Client: The target is an AbiEi antitoxin C-terminal domain-containing protein from Tersicoccus, possibly just one domain of it.

Target sequence: MTTVPLLRPGRPFRAEELTIMTRDGVLRRVIQDVYTAIGMPETIALRALALDALLDPVHRRRALVCRATAAWLHLGGAPPPVLDLLVDARRRAKGAAAGLRVHETVCTGIEAAVIAGVLTTTLPQTALDLAQHGGAEDLPVLEATVRAMTAGDRDRLREALAAMPRRPGRCVAVGRLRELLC

Starting minibinder, 65 residues: MSREEEIDRVLRQIYSLFKSGKATFETIRELERRARSFPPEDRELALLFLKTLRRQLERAARERA

Computed backbone of the complex, before any changes:
């Protein structure tokens, strides 16, 4: 079992103390109000455990981390300000919570993985979702996601793209991915 | 005093030593010894803080020489 020293506002330190400790070089912020010790390496496991700390029990076991949040989980870099979650539309898990953005879909066929107990879309699925649903502000994240893929990942993305129904969403995704996959 | 309260006090003591700059190698060793009995997450957090504090003290000692 992997242990990771994470801190959030409460015990032993309050929110304002965590801010001061970060300024003083004792802590660093991982994402939102989750902190770790300055000497802790940033790994995919650390990022997954930070997300786990932010998810309530219902979302933790049922929702998939997706889009820009999944990209951050896989790749690191600047953390997203809002956590993106996919939930099965048939379960109707809804309600906007501060710091969460919930996307409802039929989850059949979504390629997912588990990373340190966190359910997330794979890199190819993350790229597909960003290409299909992202805004212009997500294009740098999409590019970084595709660039991080193995050749096998890219082949799976091409196959998924080819298998999409011929609808406007497919056309948008093809347009965004054509140059990146060359 | 509860185990959680003891752990909180130790973590706050370590941070106080960061702020004051008055840690000694002896104090760091004692705190490391106490931290080894902590649950895994608390132990690793305390030991990482103490590693950073030890580096700070080593740097200060070299600069004074």
């Amino acid at each position: 079992m992997t242990t990771v020293p994470l801190l959030r506002p409460g015990r032993p330190f309050r929110a304002e103390e965590l801010t001061i400790m970060t300024r003083d070089g004792v802590l660093r912020r991982v994402i939102q109000d989750v902190y770790t010790a300055i000497g802790m390496p940033e790994t995919i496991a650390l990022r997954a455990l930070a997300l786990d700390a932010l998810l309530d029990p219902v979302h933790r076991r049922r929702a998939l981390v997706c889009r820009a949040t999944a990209a951050w989980l896989h790749l690191g870099g600047a953390p997203p300000p809002v956590l993106d979650l996919l939930v099965d539309a048939r379960r109707r898990a809804k309600g906007a919570a501060a710091g969460l953005r919930v996307h409802e879909t039929v989850c059949t066929g979504i390629e997912a993985a588990v990373i340190a107990g966190v359910l997330t879309t794979t890199l190819p699925q993350t790229a597909l979702d960003l290409a299909q649903h992202g805004g212009a502000e997500d294009l740098p994240v999409l590019e970084a996601t595709v660039r991080a893929m193995t050749a096998g990942d890219r082949d799976r993305l091409r196959e998924a793209l080819a298998a999409m129904p011929r609808r406007p969403g497919r056309c948008v995704a093809v347009g965004r991915l054509r140059e990146l996959l060359c | 005093m509860s185990r959680e309260e003891e752990i909180d006090r130790v973590l706050r003591q370590i941070y106080s030593l960061f702020k004051s700059g008055k840690a000694t190698f002896e104090t760091i060793r004692e705190l490391e010894r106490r931290a080894r009995s902590f649950p895994p997450e608390d132990r690793e957090l305390a030991l990482l803080f103490l590693k950073t504090l030890r580096r700070q003290l080593e740097r200060a000692a070299r600069e004074r020489a």

Where is the site?

Consultant: Binder helices 1 and 3 face a largely hydrophobic patch, including target loop residues P5, L7, P12, F13 and V26, helical M21, and the stretch from A37 to M40. The target's R11, E17 and D24 add charge. All structures and effects here are a model's predictions, plausible but never measured. Each mutant is compared with the template, the best design so far.

Client: Is binding lower or higher after L45V?

Consultant: Lower, the model predicts. In helix 3, L45 rests against the target's P5 and L7. With valine, no reliable pose emerges, perhaps because the shorter side chain cannot reach them.

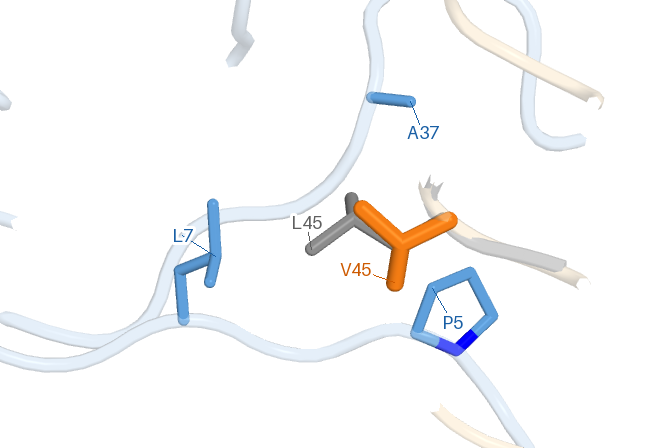
L45V near target P5, L7 and A37, with the old side chain gray, the new one orange and target residues blue. Only one of the repeated predictions is pictured each time, with dashes for its possible hydrogen bonds; the text goes by what most predictions agree on, which may be fewer bonds.

Client: Is binding enhanced by Y15N?

Consultant: No, it is predicted to be diminished. Y15, in helix 1, lies against target F13, M21 and V26 and hydrogen-bonds to D24. The mutant docks differently, with N15 just grazing target R60 and R61, suggesting that the ring anchors the original pose.

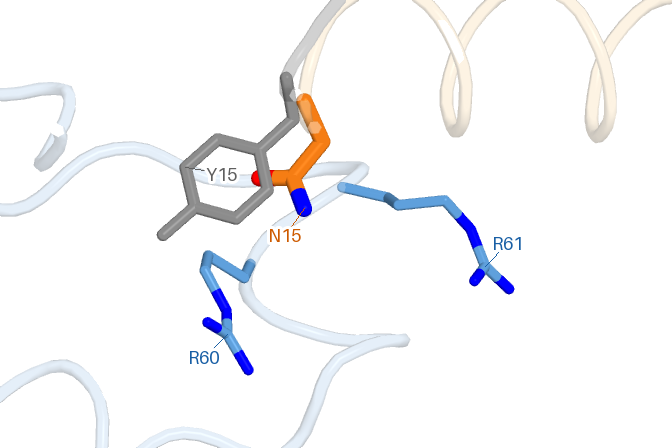
Y15N near target R60 and R61, with the old binder laid onto the new pose.

Client: Should I prioritize I7H?

Consultant: Yes, predicted binding rises, and this mutant becomes the template. Neither residue at this helix 1 position keeps a steady hold on the target, so contacts don't explain the gain.

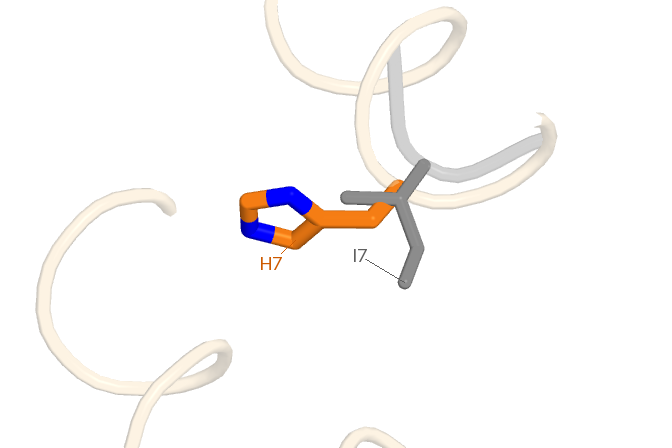
I7H, with no target residue close enough to draw.

Client: Which way does F49Y shift affinity?

Consultant: Sharply downward, by prediction. F49, in helix 3, nestles among target F13, M21, V26, L27 and A37, while the mutant has no convincing pose. Burying a hydroxyl among those nonpolar groups is probably costly.

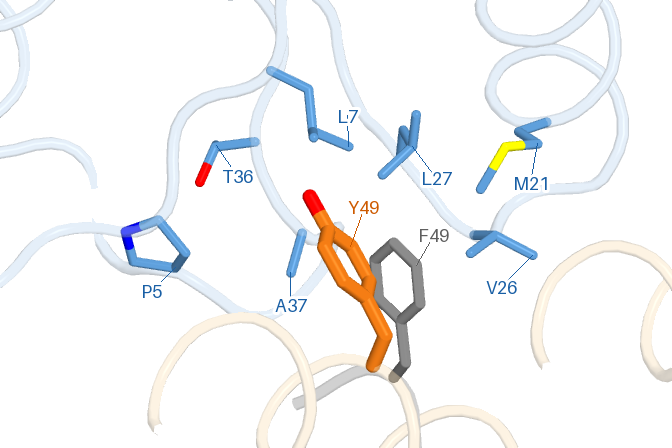
F49Y among target residues including M21, V26, L27 and A37.

Client: Does Y15D favour or disfavour binding?

Consultant: It strongly disfavours modelled binding, leaving no dependable pose. Aspartate removes the ring that covers target F13, M21 and V26, and its charge may repel the target's E17 and D24.

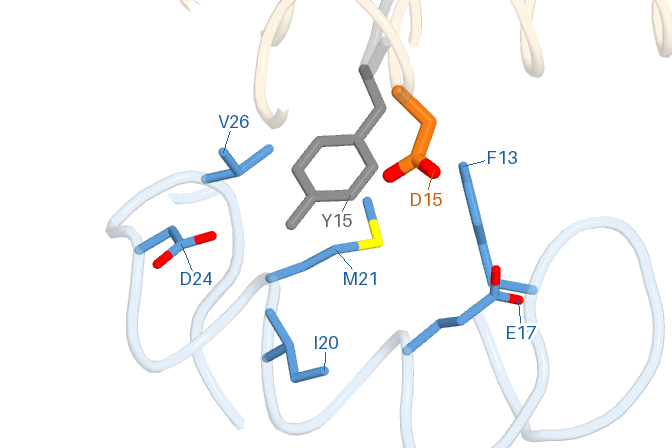
Y15D laid onto the earlier pose, near target F13, E17, M21, D24 and V26.

Client: Is binding lower or higher after L45W?

Consultant: Much lower in the model, which can no longer place the binder confidently. Tryptophan may be too bulky for leucine's spot against target P5 and L7. Since valine also loses, a close fit seems to matter.

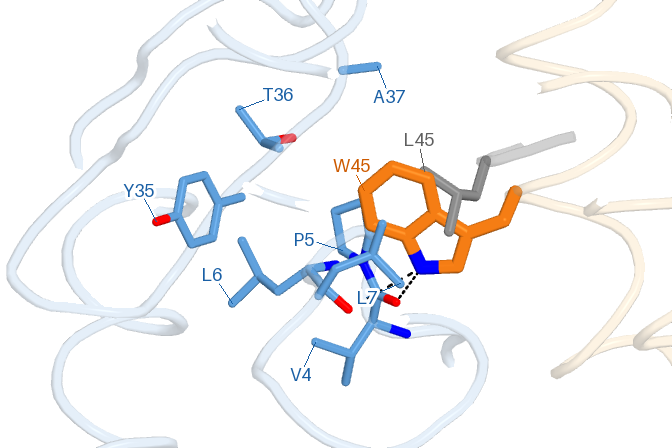
L45W near target P5, L7, T36 and A37.

Client: Is binding enhanced by R12Y, E41S and F49Y together?

Consultant: No, it is expected to be greatly diminished. Binder R12 forms a salt bridge with target E17, hydrogen-bonds to the P12 backbone and leans on F13, while binder E41 only brushes target T3. The mutant has no trustworthy pose, but F49Y does that alone, so the other swaps can't be judged.

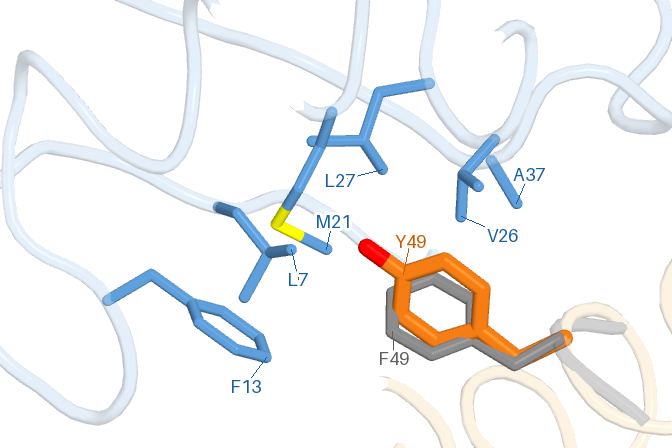
F49Y laid onto the earlier pose, near target F13, M21, V26, L27 and A37.

Client: Should I prioritize Y15W?

Consultant: Yes, computed binding rises, and W15 joins H7 in the template. Tryptophan keeps the contacts with target F13, M21 and V26 and adds I20, but gives up the hydrogen bond to D24. Broader hydrophobic coverage apparently outweighs that bond.

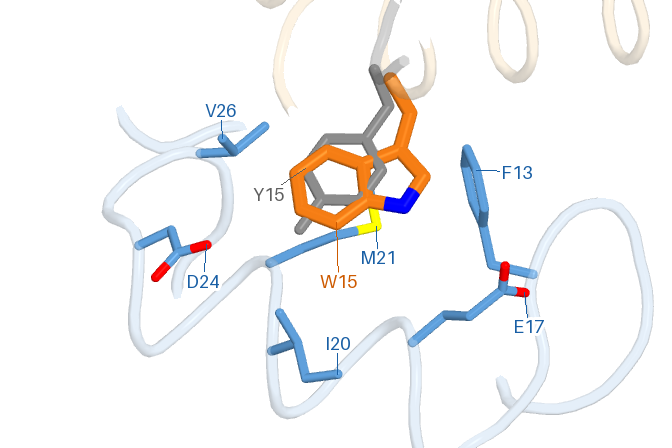
Y15W beside target F13, E17, I20, M21, D24 and V26.

Client: Predict the direction in which T52G shifts affinity.

Consultant: Downward; predicted affinity drops steeply. T52, in helix 3, lightly touches target G25, V26 and I38. Glycine makes no lasting contact, and binder F49 loses target F13. That is a large cost for such light contacts, so glycine may also be loosening the helix.

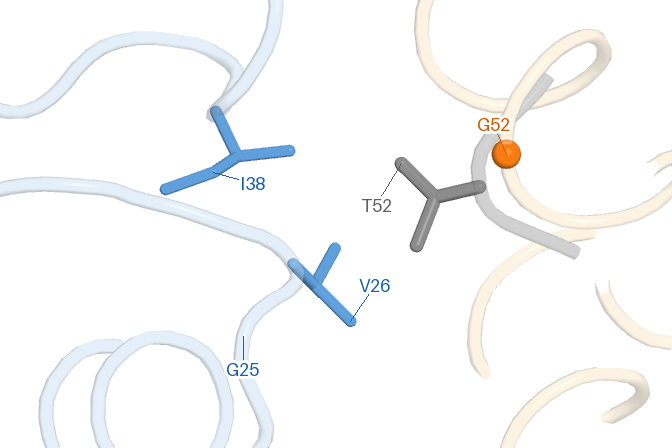
T52G near target G25, V26 and I38.

Client: Comment on whether L11I with I14V and L48H favours binding.

Consultant: The combination strongly disfavours predicted binding. In helix 1, L11 touches target P12 and F13, whereas isoleucine keeps only F13; position 14 has no steady contact either way. In helix 3, H48 retains leucine's contacts with target A37, G39 and M40 and adds a hydrogen bond to the G39 backbone. Binder F49 loses target F13. Poorer packing around P12 and F13 may be responsible, but no swap is isolated.

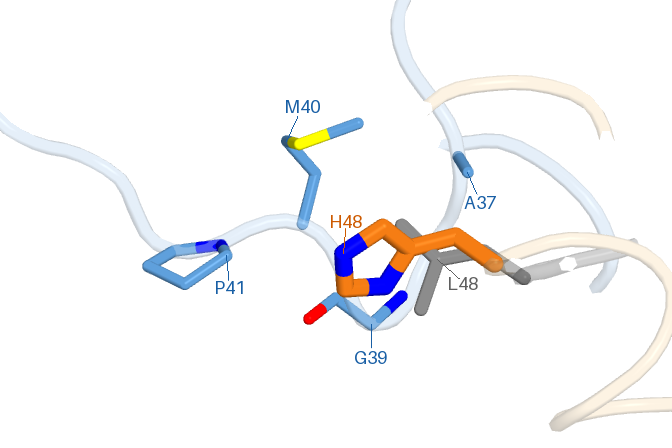
L48H beside target A37, G39, M40 and P41.

Client: Is binding lower or higher after R3E, L48H and F49M?

Consultant: Higher, as modelled, and all three enter the template. Binder position 3 has no steady contact before or after. H48 keeps target G39 and M40 but not A37, and M49 keeps only target V26 of phenylalanine's partners. Binder L45 gains target T36, while binder E44 loses target M40. These contacts don't explain the gain, and no single swap can take the credit.

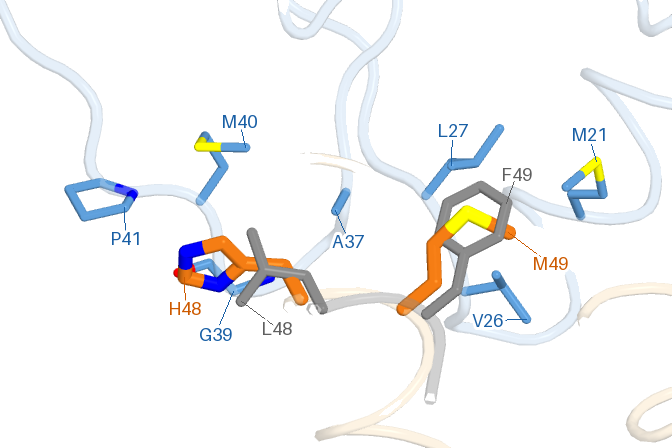
F49M and L48H near target M21, V26, A37, G39 and M40.

Client: Is binding enhanced by L11I, F18K and E63A?

Consultant: No, predicted binding is much diminished. I11 again loses target P12. K18, in helix 1, still meets target V26, but puts a charge where a nonpolar ring sits in the template. Position 63, in helix 3, engages nothing steadily either way. Binder W15 trades target F13 for E17 and D24, and binder R12 and E41 lose packing against target P12 and T2, respectively. Either helix 1 swap could be disturbing the hydrophobic fit.

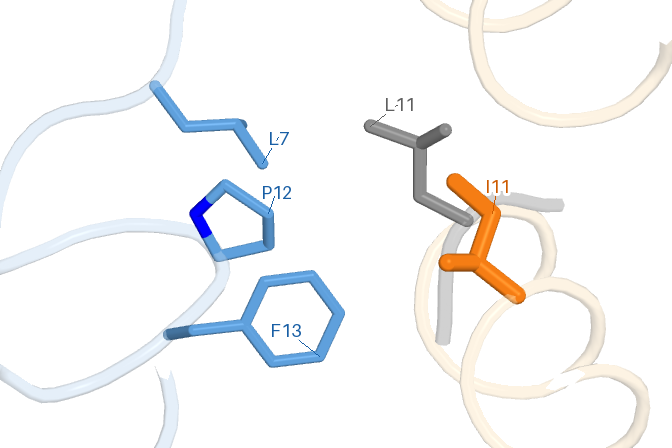
L11I beside target L7, P12 and F13.

Client: Should I prioritize K51A?

Consultant: There is no particular reason to; expected binding is about the same, so the template stays. Neither residue at this helix 3 position holds the target. Binder R12 loses its hydrogen bond to target P12, its packing on F13 and its salt bridge with E17, so those may be dispensable.

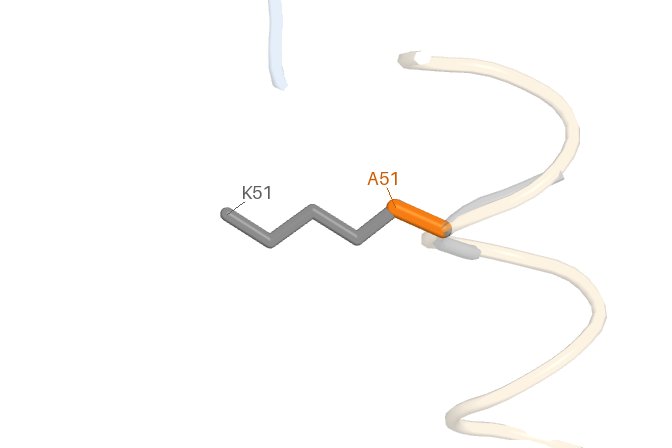
K51A, with no target residue near enough to show.

Client: Which way do R9A, L11I and T52G shift affinity?

Consultant: Far downward, the model predicts. Position 9, in helix 1, has no steady contact in either form, and I11 keeps both target P12 and F13 this time. G52 loses target I38, while binder H48 and M49 lose target G39 and V26, respectively. T52G is a plausible cause, given its earlier effect alone.

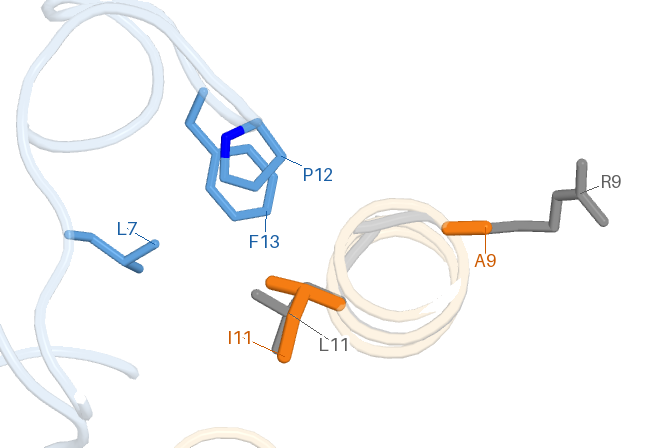
L11I and R9A, with target L7, P12 and F13.

Client: Do D8I, F18K and A60E favour or disfavour binding?

Consultant: They strongly disfavour computed binding. In helix 1, I8 keeps target P12 but forfeits aspartate's salt bridge to target R11, and binder E4 loses its own bridge to that arginine. K18 only skims target D24, G25 and V26, where F18 sits against V26. Binder position 60 has no steady contact either way. Binder L11 and R12 also lose packing against target P12. New contacts from W15 to target D24 and from M49 to target A37 evidently don't compensate. Lost charge pairing may contribute, though the swaps can't be separated.

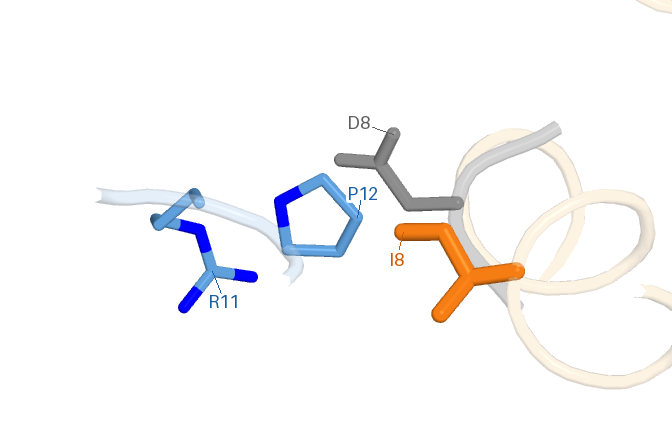
D8I beside target R11 and P12.

Client: Which design is best overall?

Consultant: The one carrying R3E, I7H, Y15W, L48H and F49M. It is predicted to bind far better than the start, with a confidently modelled interface.

Final sequence: MSEEEEHDRVLRQIWSLFKSGKATFETIRELERRARSFPPEDRELALHMLKTLRRQLERAARERA

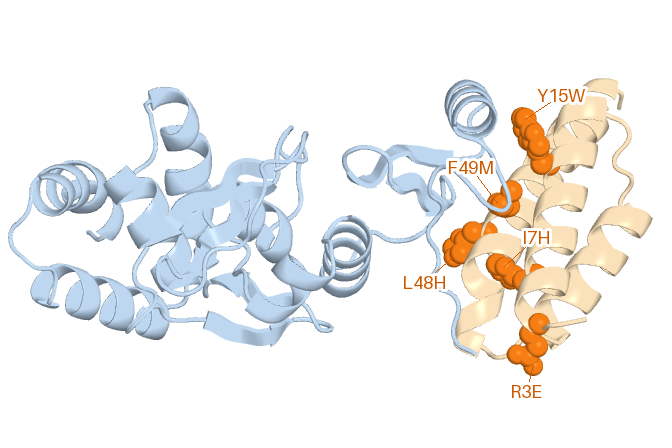
The final complex, with the target pale blue, the binder pale orange and side chains that differ from the start as orange spheres.

Client: What does this target want from a binder?

Consultant: On helix 1, the predictions favour a large aromatic at 15, with tryptophan the best tried, covering target F13, I20, M21 and V26. Nonpolar L11 and F18 flank it. Binder E4 and D8 pair with target R11, and binder R12 with target E17, though that last pair seems less important.

On helix 3, they favour leucine at 45 against target P5 and L7, and threonine over glycine at 52 beside target I38. Position 49 appears to need a nonpolar side chain, either phenylalanine or methionine, the latter seen only alongside E3 and H48, which lies against target G39 and M40. Binder H7 helps without steady contact.

They argue against small polar or acidic residues at 15, valine or tryptophan at 45, tyrosine at 49 and glycine at 52. L11I, F18K and D8I also deserve caution, although they appear only in losing combinations and never alone.